Designing a nanobody against a Streptomyces DUF6197 protein

The target is a DUF6197 family protein from Streptomyces, or possibly one domain of it.

Target sequence: MTPEEILNSAADIIRRDGWYQGDNDNGDSSRGPVCLMGAIGRACTGNSRASIVDTMGDFEPGWEAAGDAVQRVVATIGTDYVGNWNDRRERTAEDVLLTLKKAAND

Starting nanobody (VHH): QVQLVESGGGSVQAGGSLRLSCVASGDTSSIDAMGWFRQAPGKEREGVAALITRDGKTYYADSVKGRFTVSLDNAKNTVYLQMNSLKPEDTALYYCAALAVRGSYSSYYNFIIYWGQGTQVTVSA

This is the structural model for those sequences.
Amino acid sequence: MTPEEILNSAADIIRRDGWYQGDNDNGDSSRGPVCLMGAIGRACTGNSRASIVDTMGDFEPGWEAAGDAVQRVVATIGTDYVGNWNDRRERTAEDVLLTLKKAAND
Amino acid sequence: QVQLVESGGGSVQAGGSLRLSCVASGDTSSIDAMGWFRQAPGKEREGVAALITRDGKTYYADSVKGRFTVSLDNAKNTVYLQMNSLKPEDTALYYCAALAVRGSYSSYYNFIIYWGQGTQVTVSA
């Protein structure tokens, strides 16, 4: 998957499964609601809690595309603390979907 | 944000050695891993070596095992790649990468990958 495909898939996942604040997901890593970063993880692996540290050690090709997708989000929102941004009290699912759309077209 | 600046590239004859350096600056808290990748003309970028900062565990591509050593100087926020017994097939643009984990919760990790601009290594026969 390209970074653009990952970001579009993450948006579809939030529309399908719901948006979550406070953690990557609600405890159901394959089907439950997800935060922005959890949506990217599910888009790449099917698991909103997948660890990327182990995949860096394996040099998996999909690791780079996921990292690039996240970097587009960081550029769009102006912070690399994506979870904190997702979890702000005033944040909405629509904000997250717009961010993913902007990052995908960047 | 993290900035990575590579140095130490150059030209060398086969069998020679080079040492690459990569200095991390900016918000370097929570860097969990640093590593080296390379891209030869017409090829995809490939992993070369990585170091996990928490436990010091290292990983190497099979093509460089026994010849390359990755190491870290935490005091300088600098990762090194010692390249010995260089071969023409090691010719590539070498990139430093850092994995920063940015999370608000103990069970919640957001990873960000930062890349340097690369330093050229050329190995002539």

The site on the target combines a largely nonpolar helical surface, including Met37, Ile52, Val53, Met56, Trp63 and Val70, with loops carrying Asp23, Asn24, Asp80 and Tyr81. Residues are numbered sequentially along each chain, without an antibody numbering scheme. Every structure here, and every gain, loss or lack of change, is a computational estimate rather than a measurement.

Each round makes one or more substitutions in the nanobody and compares the result with the reference, the best design so far.

1. Changing asparagine 110 to isoleucine in CDR3 is predicted to weaken binding greatly. Asn110 lies against the target's Met37, which might seem to invite a greasier side chain, but the variant cannot be placed on the target with confidence. The polar amide or its shape may matter here. The starting design remains the reference.

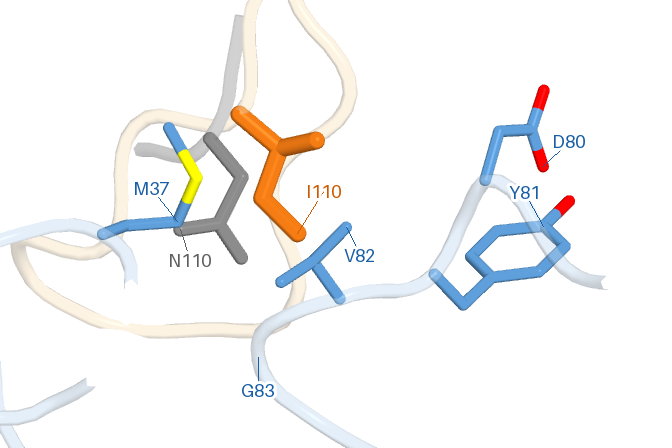
Asparagine 110 to isoleucine near the target's Met37 and Asp80 to Gly83, with the old side chain gray, the new one orange and target residues blue. Dashes in these pictures mark polar contacts in a single prediction; a bond that most other predictions lack is treated as absent in the text.

2. With arginine 102 to serine and serine 107 to asparagine, both in CDR3, predicted affinity is much lower. Arg102 rests against the target's Asp80 and Tyr81 and forms a salt bridge with Asp80, while Ser107 only grazes Asp23, Asn24 and Arg49. The variant has no reliable modelled pose. Losing the salt bridge is a plausible cause, but the two effects cannot be separated.

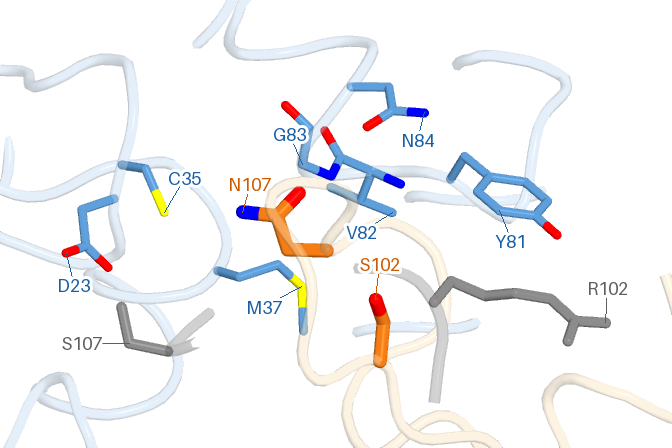
Arginine 102 to serine and serine 107 to asparagine, laid onto the earlier design's pose, with the target's Asp23, Met37, Tyr81 and Asn84.

3. Substituting phenylalanine 111 to tryptophan in CDR3 is predicted to boost binding. Phenylalanine reaches only the target's Ile52, whereas tryptophan also meets Met37, Ala66, Gly67 and Val70, suggesting that the larger ring fills a nonpolar hollow between helices. Nearby, the nanobody's Tyr108 gains a hydrogen bond to the target's Asp87, and Asn110 gains one to the backbone of Val82. This design becomes the reference.

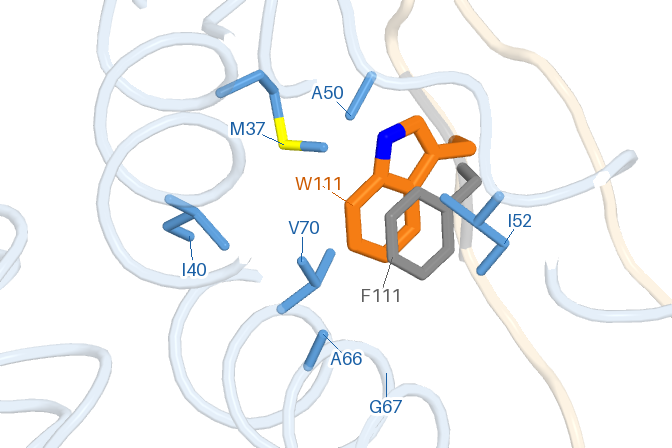
Phenylalanine 111 to tryptophan among the target's Met37, Ile52, Ala66, Gly67 and Val70.

4. Predicted binding is improved by alanine 97 to methionine, at the base of CDR3. Alanine is almost out of reach of the target's Met56, but methionine settles against it. A long, flexible, nonpolar side chain probably suits this gap because it can bend to fit its neighbor. Met97 joins Trp111 in the reference.

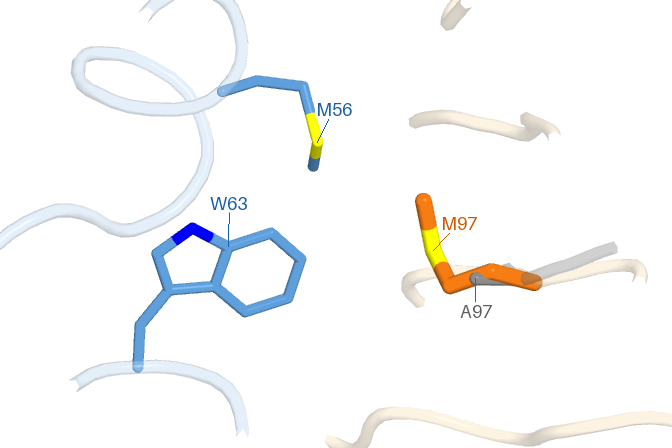
Alanine 97 to methionine beside the target's Met56 and Trp63.

5. Reverting tryptophan 111 to phenylalanine is predicted to diminish binding. The smaller ring keeps the target's Ile52 but gives up Met37, Ala66, Gly67 and Val70, and the nanobody's Asn110 loses its hydrogen bond to Val82. A new hydrogen bond from framework Trp115 to the target's Asp68 evidently does not compensate. Tryptophan stays, its advantage holding with Met97 present.

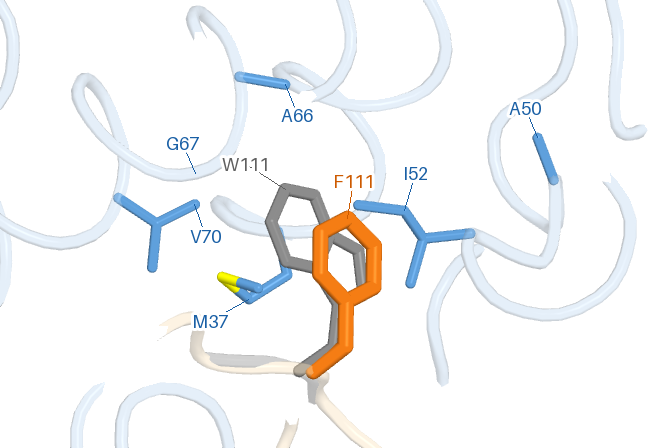
Tryptophan 111 to phenylalanine with the target's Met37, Ile52, Gly67 and Val70.

6. The CDR3 substitution isoleucine 113 to asparagine is predicted to be very harmful. Both residues touch the target's Gly67 and hydrogen bond to Gln71 through their own backbone, but only isoleucine leans on Trp63. Among other shifts, the nanobody's Met97 parts from the target's Met56. An amide is probably a poor replacement for a hydrocarbon beside that aromatic ring, and Ile113 is kept.

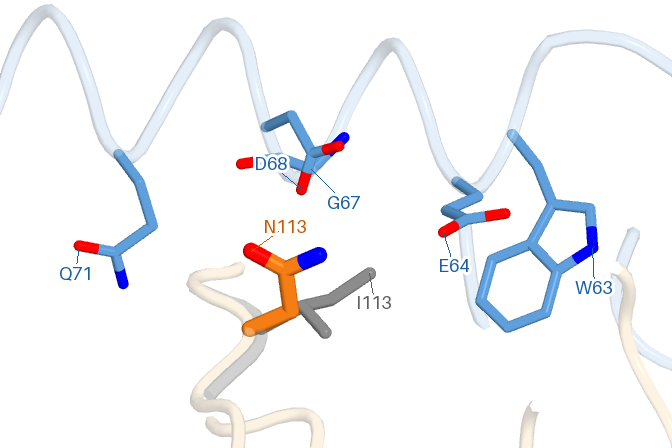
Isoleucine 113 to asparagine near the target's Trp63, Gly67 and Gln71.

7. Predicted affinity is lower after leucine 99 to alanine in CDR3. Leucine covers the target's Ile52, Val53 and Met56, while alanine just brushes Ile52. Farther along the loop, Ser107 loses a backbone hydrogen bond to the target's Arg49, and Tyr108 loses touch with Asn24 and Cys35. Leucine may both cover the nonpolar patch and steady the loop, so the reference retains it.

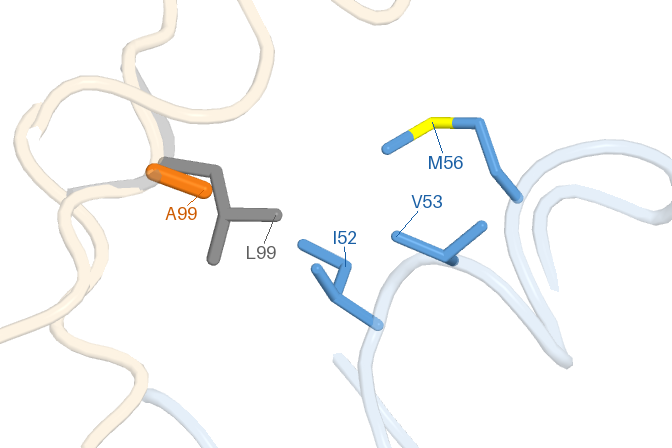
Leucine 99 to alanine facing the target's Ile52, Val53 and Met56.

8. In CDR1, aspartate 27 to histidine is predicted to weaken binding sharply. Asp27 sits close to the like-charged Asp80 of the target, but it also hydrogen bonds to Tyr81. Histidine hardly reaches Tyr81, and the nanobody's Ser107 and Tyr108 lose contacts as well. The hydrogen bond appears to be worth more than relief from the repulsion.

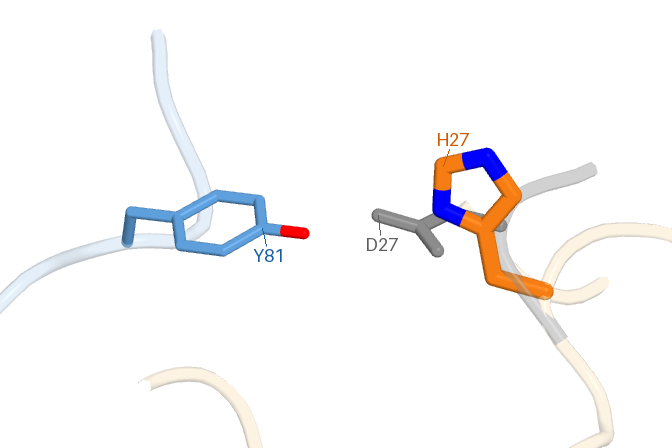
Aspartate 27 to histidine beside the target's Tyr81.

9. Predicted binding is essentially unchanged by tyrosine 105 to leucine in CDR3. In the reference, the tyrosine only skims the target's Gly22 and Asp87, and leucine makes no lasting contact. There seems to be little to lose at this edge of the interface. With no clear gain, Tyr105 stays.

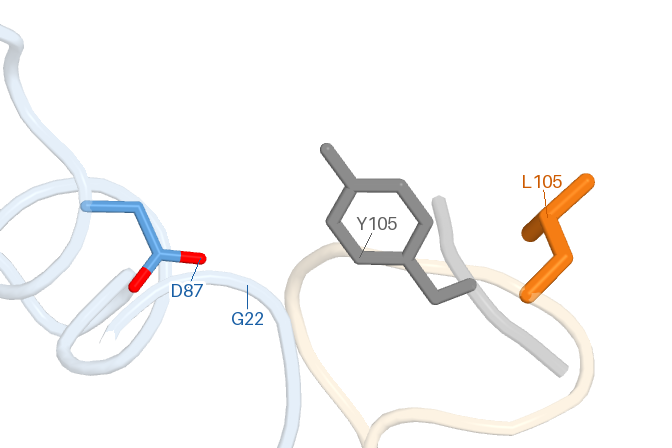
Tyrosine 105 to leucine near the target's Gly22 and Asp87.

10. Pairing alanine 50 to tyrosine in CDR2 with asparagine 110 to valine gives a far lower predicted affinity. Tyr50 keeps alanine's contacts with the target's Met56 and Phe59 and adds a hydrogen bond to the Gly57 backbone. Val110 still touches Met37 and Val82, but lacks asparagine's hydrogen bonds to the backbone of Asp80, Val82 and Gly83. Neither substitution is isolated, though together with round 1 this suggests that the target loop needs a polar partner at position 110.

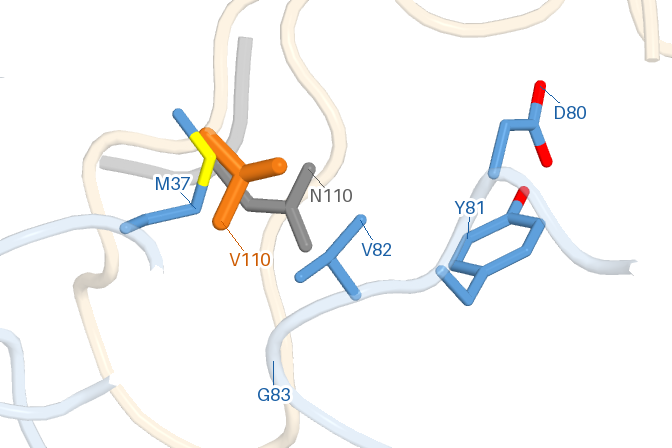
Asparagine 110 to valine with the target's Met37, Asp80, Val82 and Gly83.

11. Changing aspartate 27 to phenylalanine is predicted to be harmful. The ring finds no stable partner, so the hydrogen bond to the target's Tyr81 disappears along with the repulsion from Asp80. Gains elsewhere, including a hydrogen bond from the nanobody's Arg102 to Tyr81, come with lost packing at Tyr109, Asn110 and Trp111. As with histidine, a ring seems unable to do the small carboxylate's job.

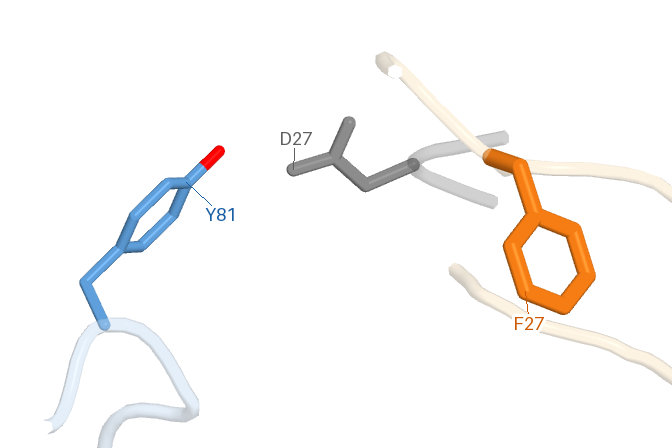
Aspartate 27 to phenylalanine beside the target's Tyr81.

12. Predicted binding is reduced by arginine 102 to lysine. Lysine preserves both the salt bridge with the target's Asp80 and the packing against Asp80 and Tyr81, so the direct contacts do not explain the drop. The nanobody's Asn110 does lose its hold on the target's Val82. Arginine's broad, flat tip may organize this corner better than a positive charge alone can.

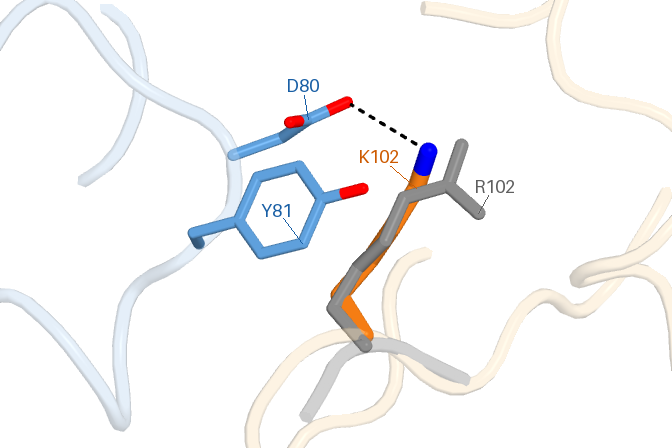
Arginine 102 to lysine against the target's Asp80 and Tyr81.

13. Substituting tryptophan 111 to isoleucine is predicted to diminish binding severely. Like phenylalanine, isoleucine reaches only the target's Ile52. The nanobody's Ser107 and Tyr109 also lose backbone hydrogen bonds to Arg49 and Asn24, and Leu99 slips off Val53. Being nonpolar is apparently not enough, since only tryptophan, of the residues tried here, spans the hollow.

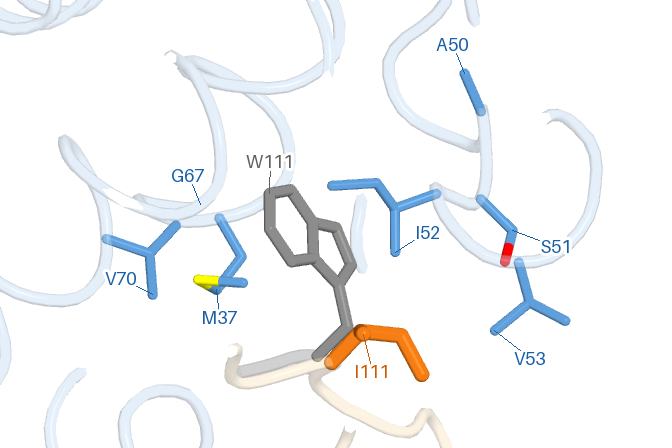
Tryptophan 111 to isoleucine among the target's Met37, Ile52, Gly67 and Val70.

14. At the end of CDR3, tyrosine 114 to arginine leaves predicted affinity much lower. Tyrosine lies along the target's Gln71 and Asp80 and hydrogen bonds to Asp80. Arginine could in principle pair with that aspartate, but the modelled placement becomes too uncertain to read. The rigid ring and hydroxyl may supply a fit that a flexible charged chain cannot.

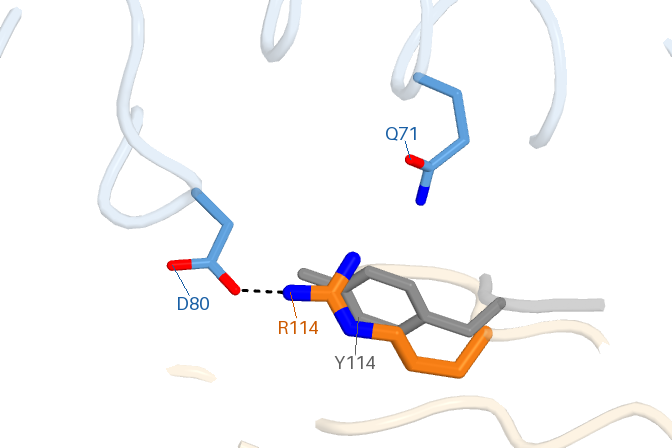
Tyrosine 114 to arginine near the target's Gln71 and Asp80.

15. Together, tyrosine 59 to leucine in CDR2 and isoleucine 112 to valine in CDR3 are predicted to strengthen binding. Tyr59 touches only the target's Gly57, while leucine adds Met56 and Phe59. Ile112 touches Asp80 in the reference, while valine also nestles against Val70, Gln71 and Val74. Both smaller side chains seem to sit more closely on nonpolar surface, though the credit cannot be divided. Both enter the reference.

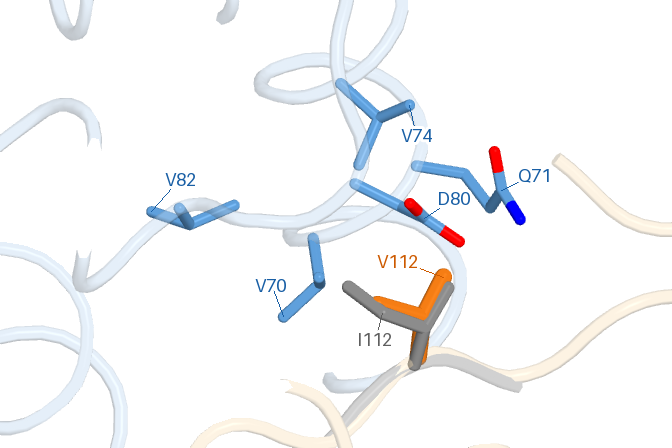
Isoleucine 112 to valine with the target's Val70, Gln71, Val74 and Asp80.

16. Predicted binding is reduced by aspartate 32 to phenylalanine in CDR1. Aspartate makes only glancing contact with the target's Val53, and phenylalanine rests against it. However, the nanobody's own Ile52 loses Val53, and Val112 loses the target's Val70. The ring may be displacing existing packing instead of adding to it, and Asp32 remains.

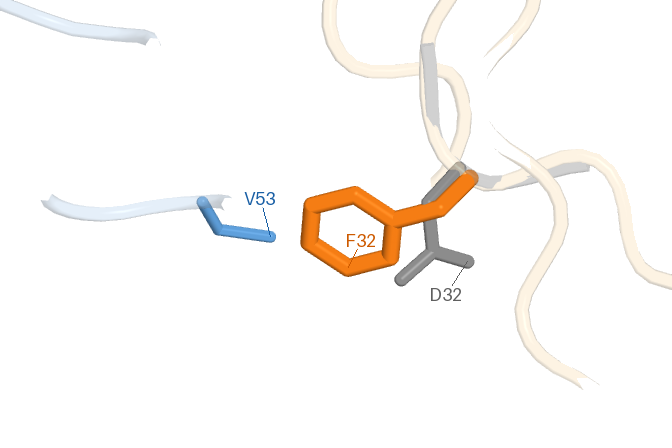
Aspartate 32 to phenylalanine beside the target's Val53.

17. The CDR2 substitution lysine 57 to arginine is predicted to be harmless, with no clear benefit. Lysine has no consistent contact, and arginine only grazes the target's Val53. Elsewhere, framework Phe37 gains contact with the target's Glu64 while Leu99 loses Val53. Either positive side chain seems acceptable at this peripheral position, and the reference keeps lysine.

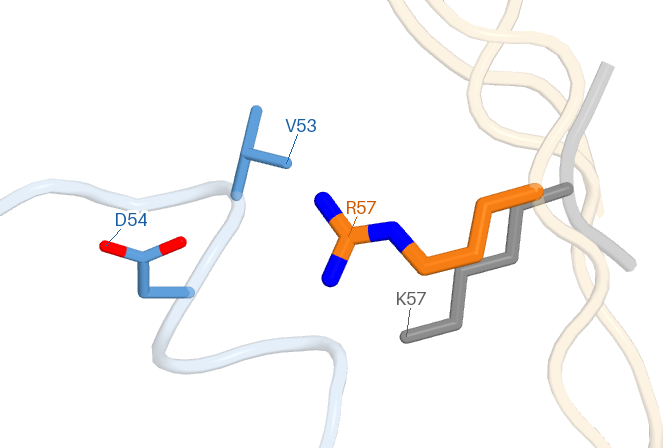
Lysine 57 to arginine near the target's Val53 and Asp54.

18. Combining aspartate 32 to phenylalanine with valine 112 to isoleucine is predicted to be strongly harmful. Phe32 touches the target's Ile52 and Val53, again at the expense of the nanobody's Ile52. Ile112 keeps Gln71, Val74 and Asp80 but misses Val70, and framework Arg45 loses its salt bridge with the target's Glu64. The drop exceeds that for Phe32 alone, suggesting that isoleucine's extra carbon adds a cost, at least in this combination.

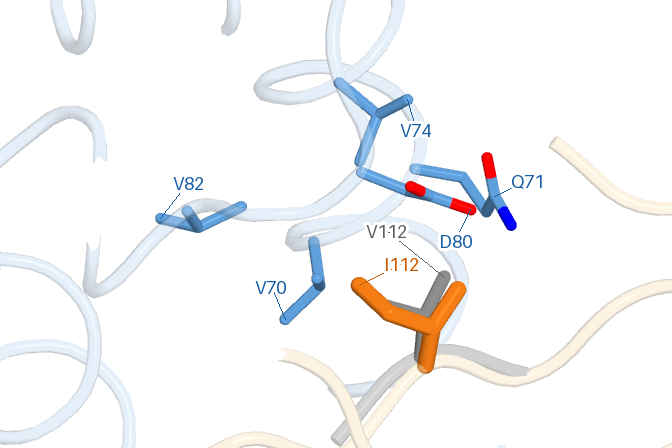
Valine 112 to isoleucine with the target's Val70, Gln71, Val74 and Asp80.

19. Predicted affinity is far lower with valine 112 to tyrosine. Tyrosine keeps the target's Gln71, Val74 and Asp80 and adds a hydrogen bond to the Asp80 backbone, but it loses Val70. The nanobody's Arg45 again parts from Glu64, and Leu59 from Gly57. Extra bulk here probably shifts how the whole nanobody sits, costing more than the new bond returns.

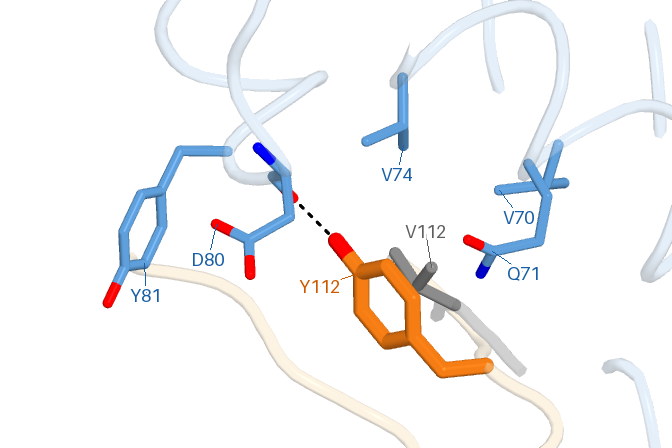
Valine 112 to tyrosine near the target's Val70, Gln71, Val74 and Asp80.

The best design overall is the reference from round 15. It carries tyrosine 59 to leucine, alanine 97 to methionine, phenylalanine 111 to tryptophan and isoleucine 112 to valine. Its predicted affinity is much higher than that of the start, and its interface is modelled with confidence.

Final sequence: QVQLVESGGGSVQAGGSLRLSCVASGDTSSIDAMGWFRQAPGKEREGVAALITRDGKTLYADSVKGRFTVSLDNAKNTVYLQMNSLKPEDTALYYCMALAVRGSYSSYYNWVIYWGQGTQVTVSA

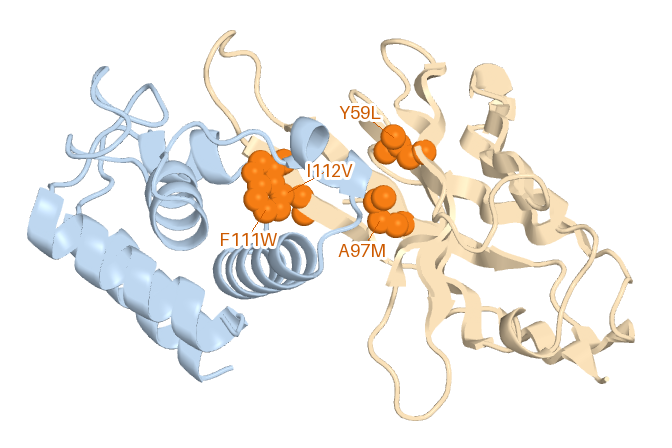
The whole final complex, with the target pale blue, the nanobody pale orange and the side chains that differ from the start as orange spheres.

For this target, the predictions favor a CDR3 whose nonpolar side chains are sized to the helical surface. They prefer tryptophan at 111 for the hollow between the target's Met37, Ile52 and Val70, compact valine at 112, and isoleucine at 113 against Trp63. Leu99 and Met97 cover the target's patch from Ile52 to Met56. Leu59 in CDR2 extends that cover to Phe59, although it is tested only alongside Val112.

Around the target's loop from Asp80 to Gly83, the predictions favor specific polar partners: Asn110 for the backbone, Arg102 and Tyr114 for Asp80, and Asp27 for Tyr81. Nanobody positions 57 and 105 tolerate the substitutions tried. The predictions argue against shrinking 99 or 111, making 113 polar or 110 nonpolar, enlarging 112, and placing rings at 27 or 32. Even a new contact or a preserved charge can come with lower predicted affinity when contacts elsewhere give way.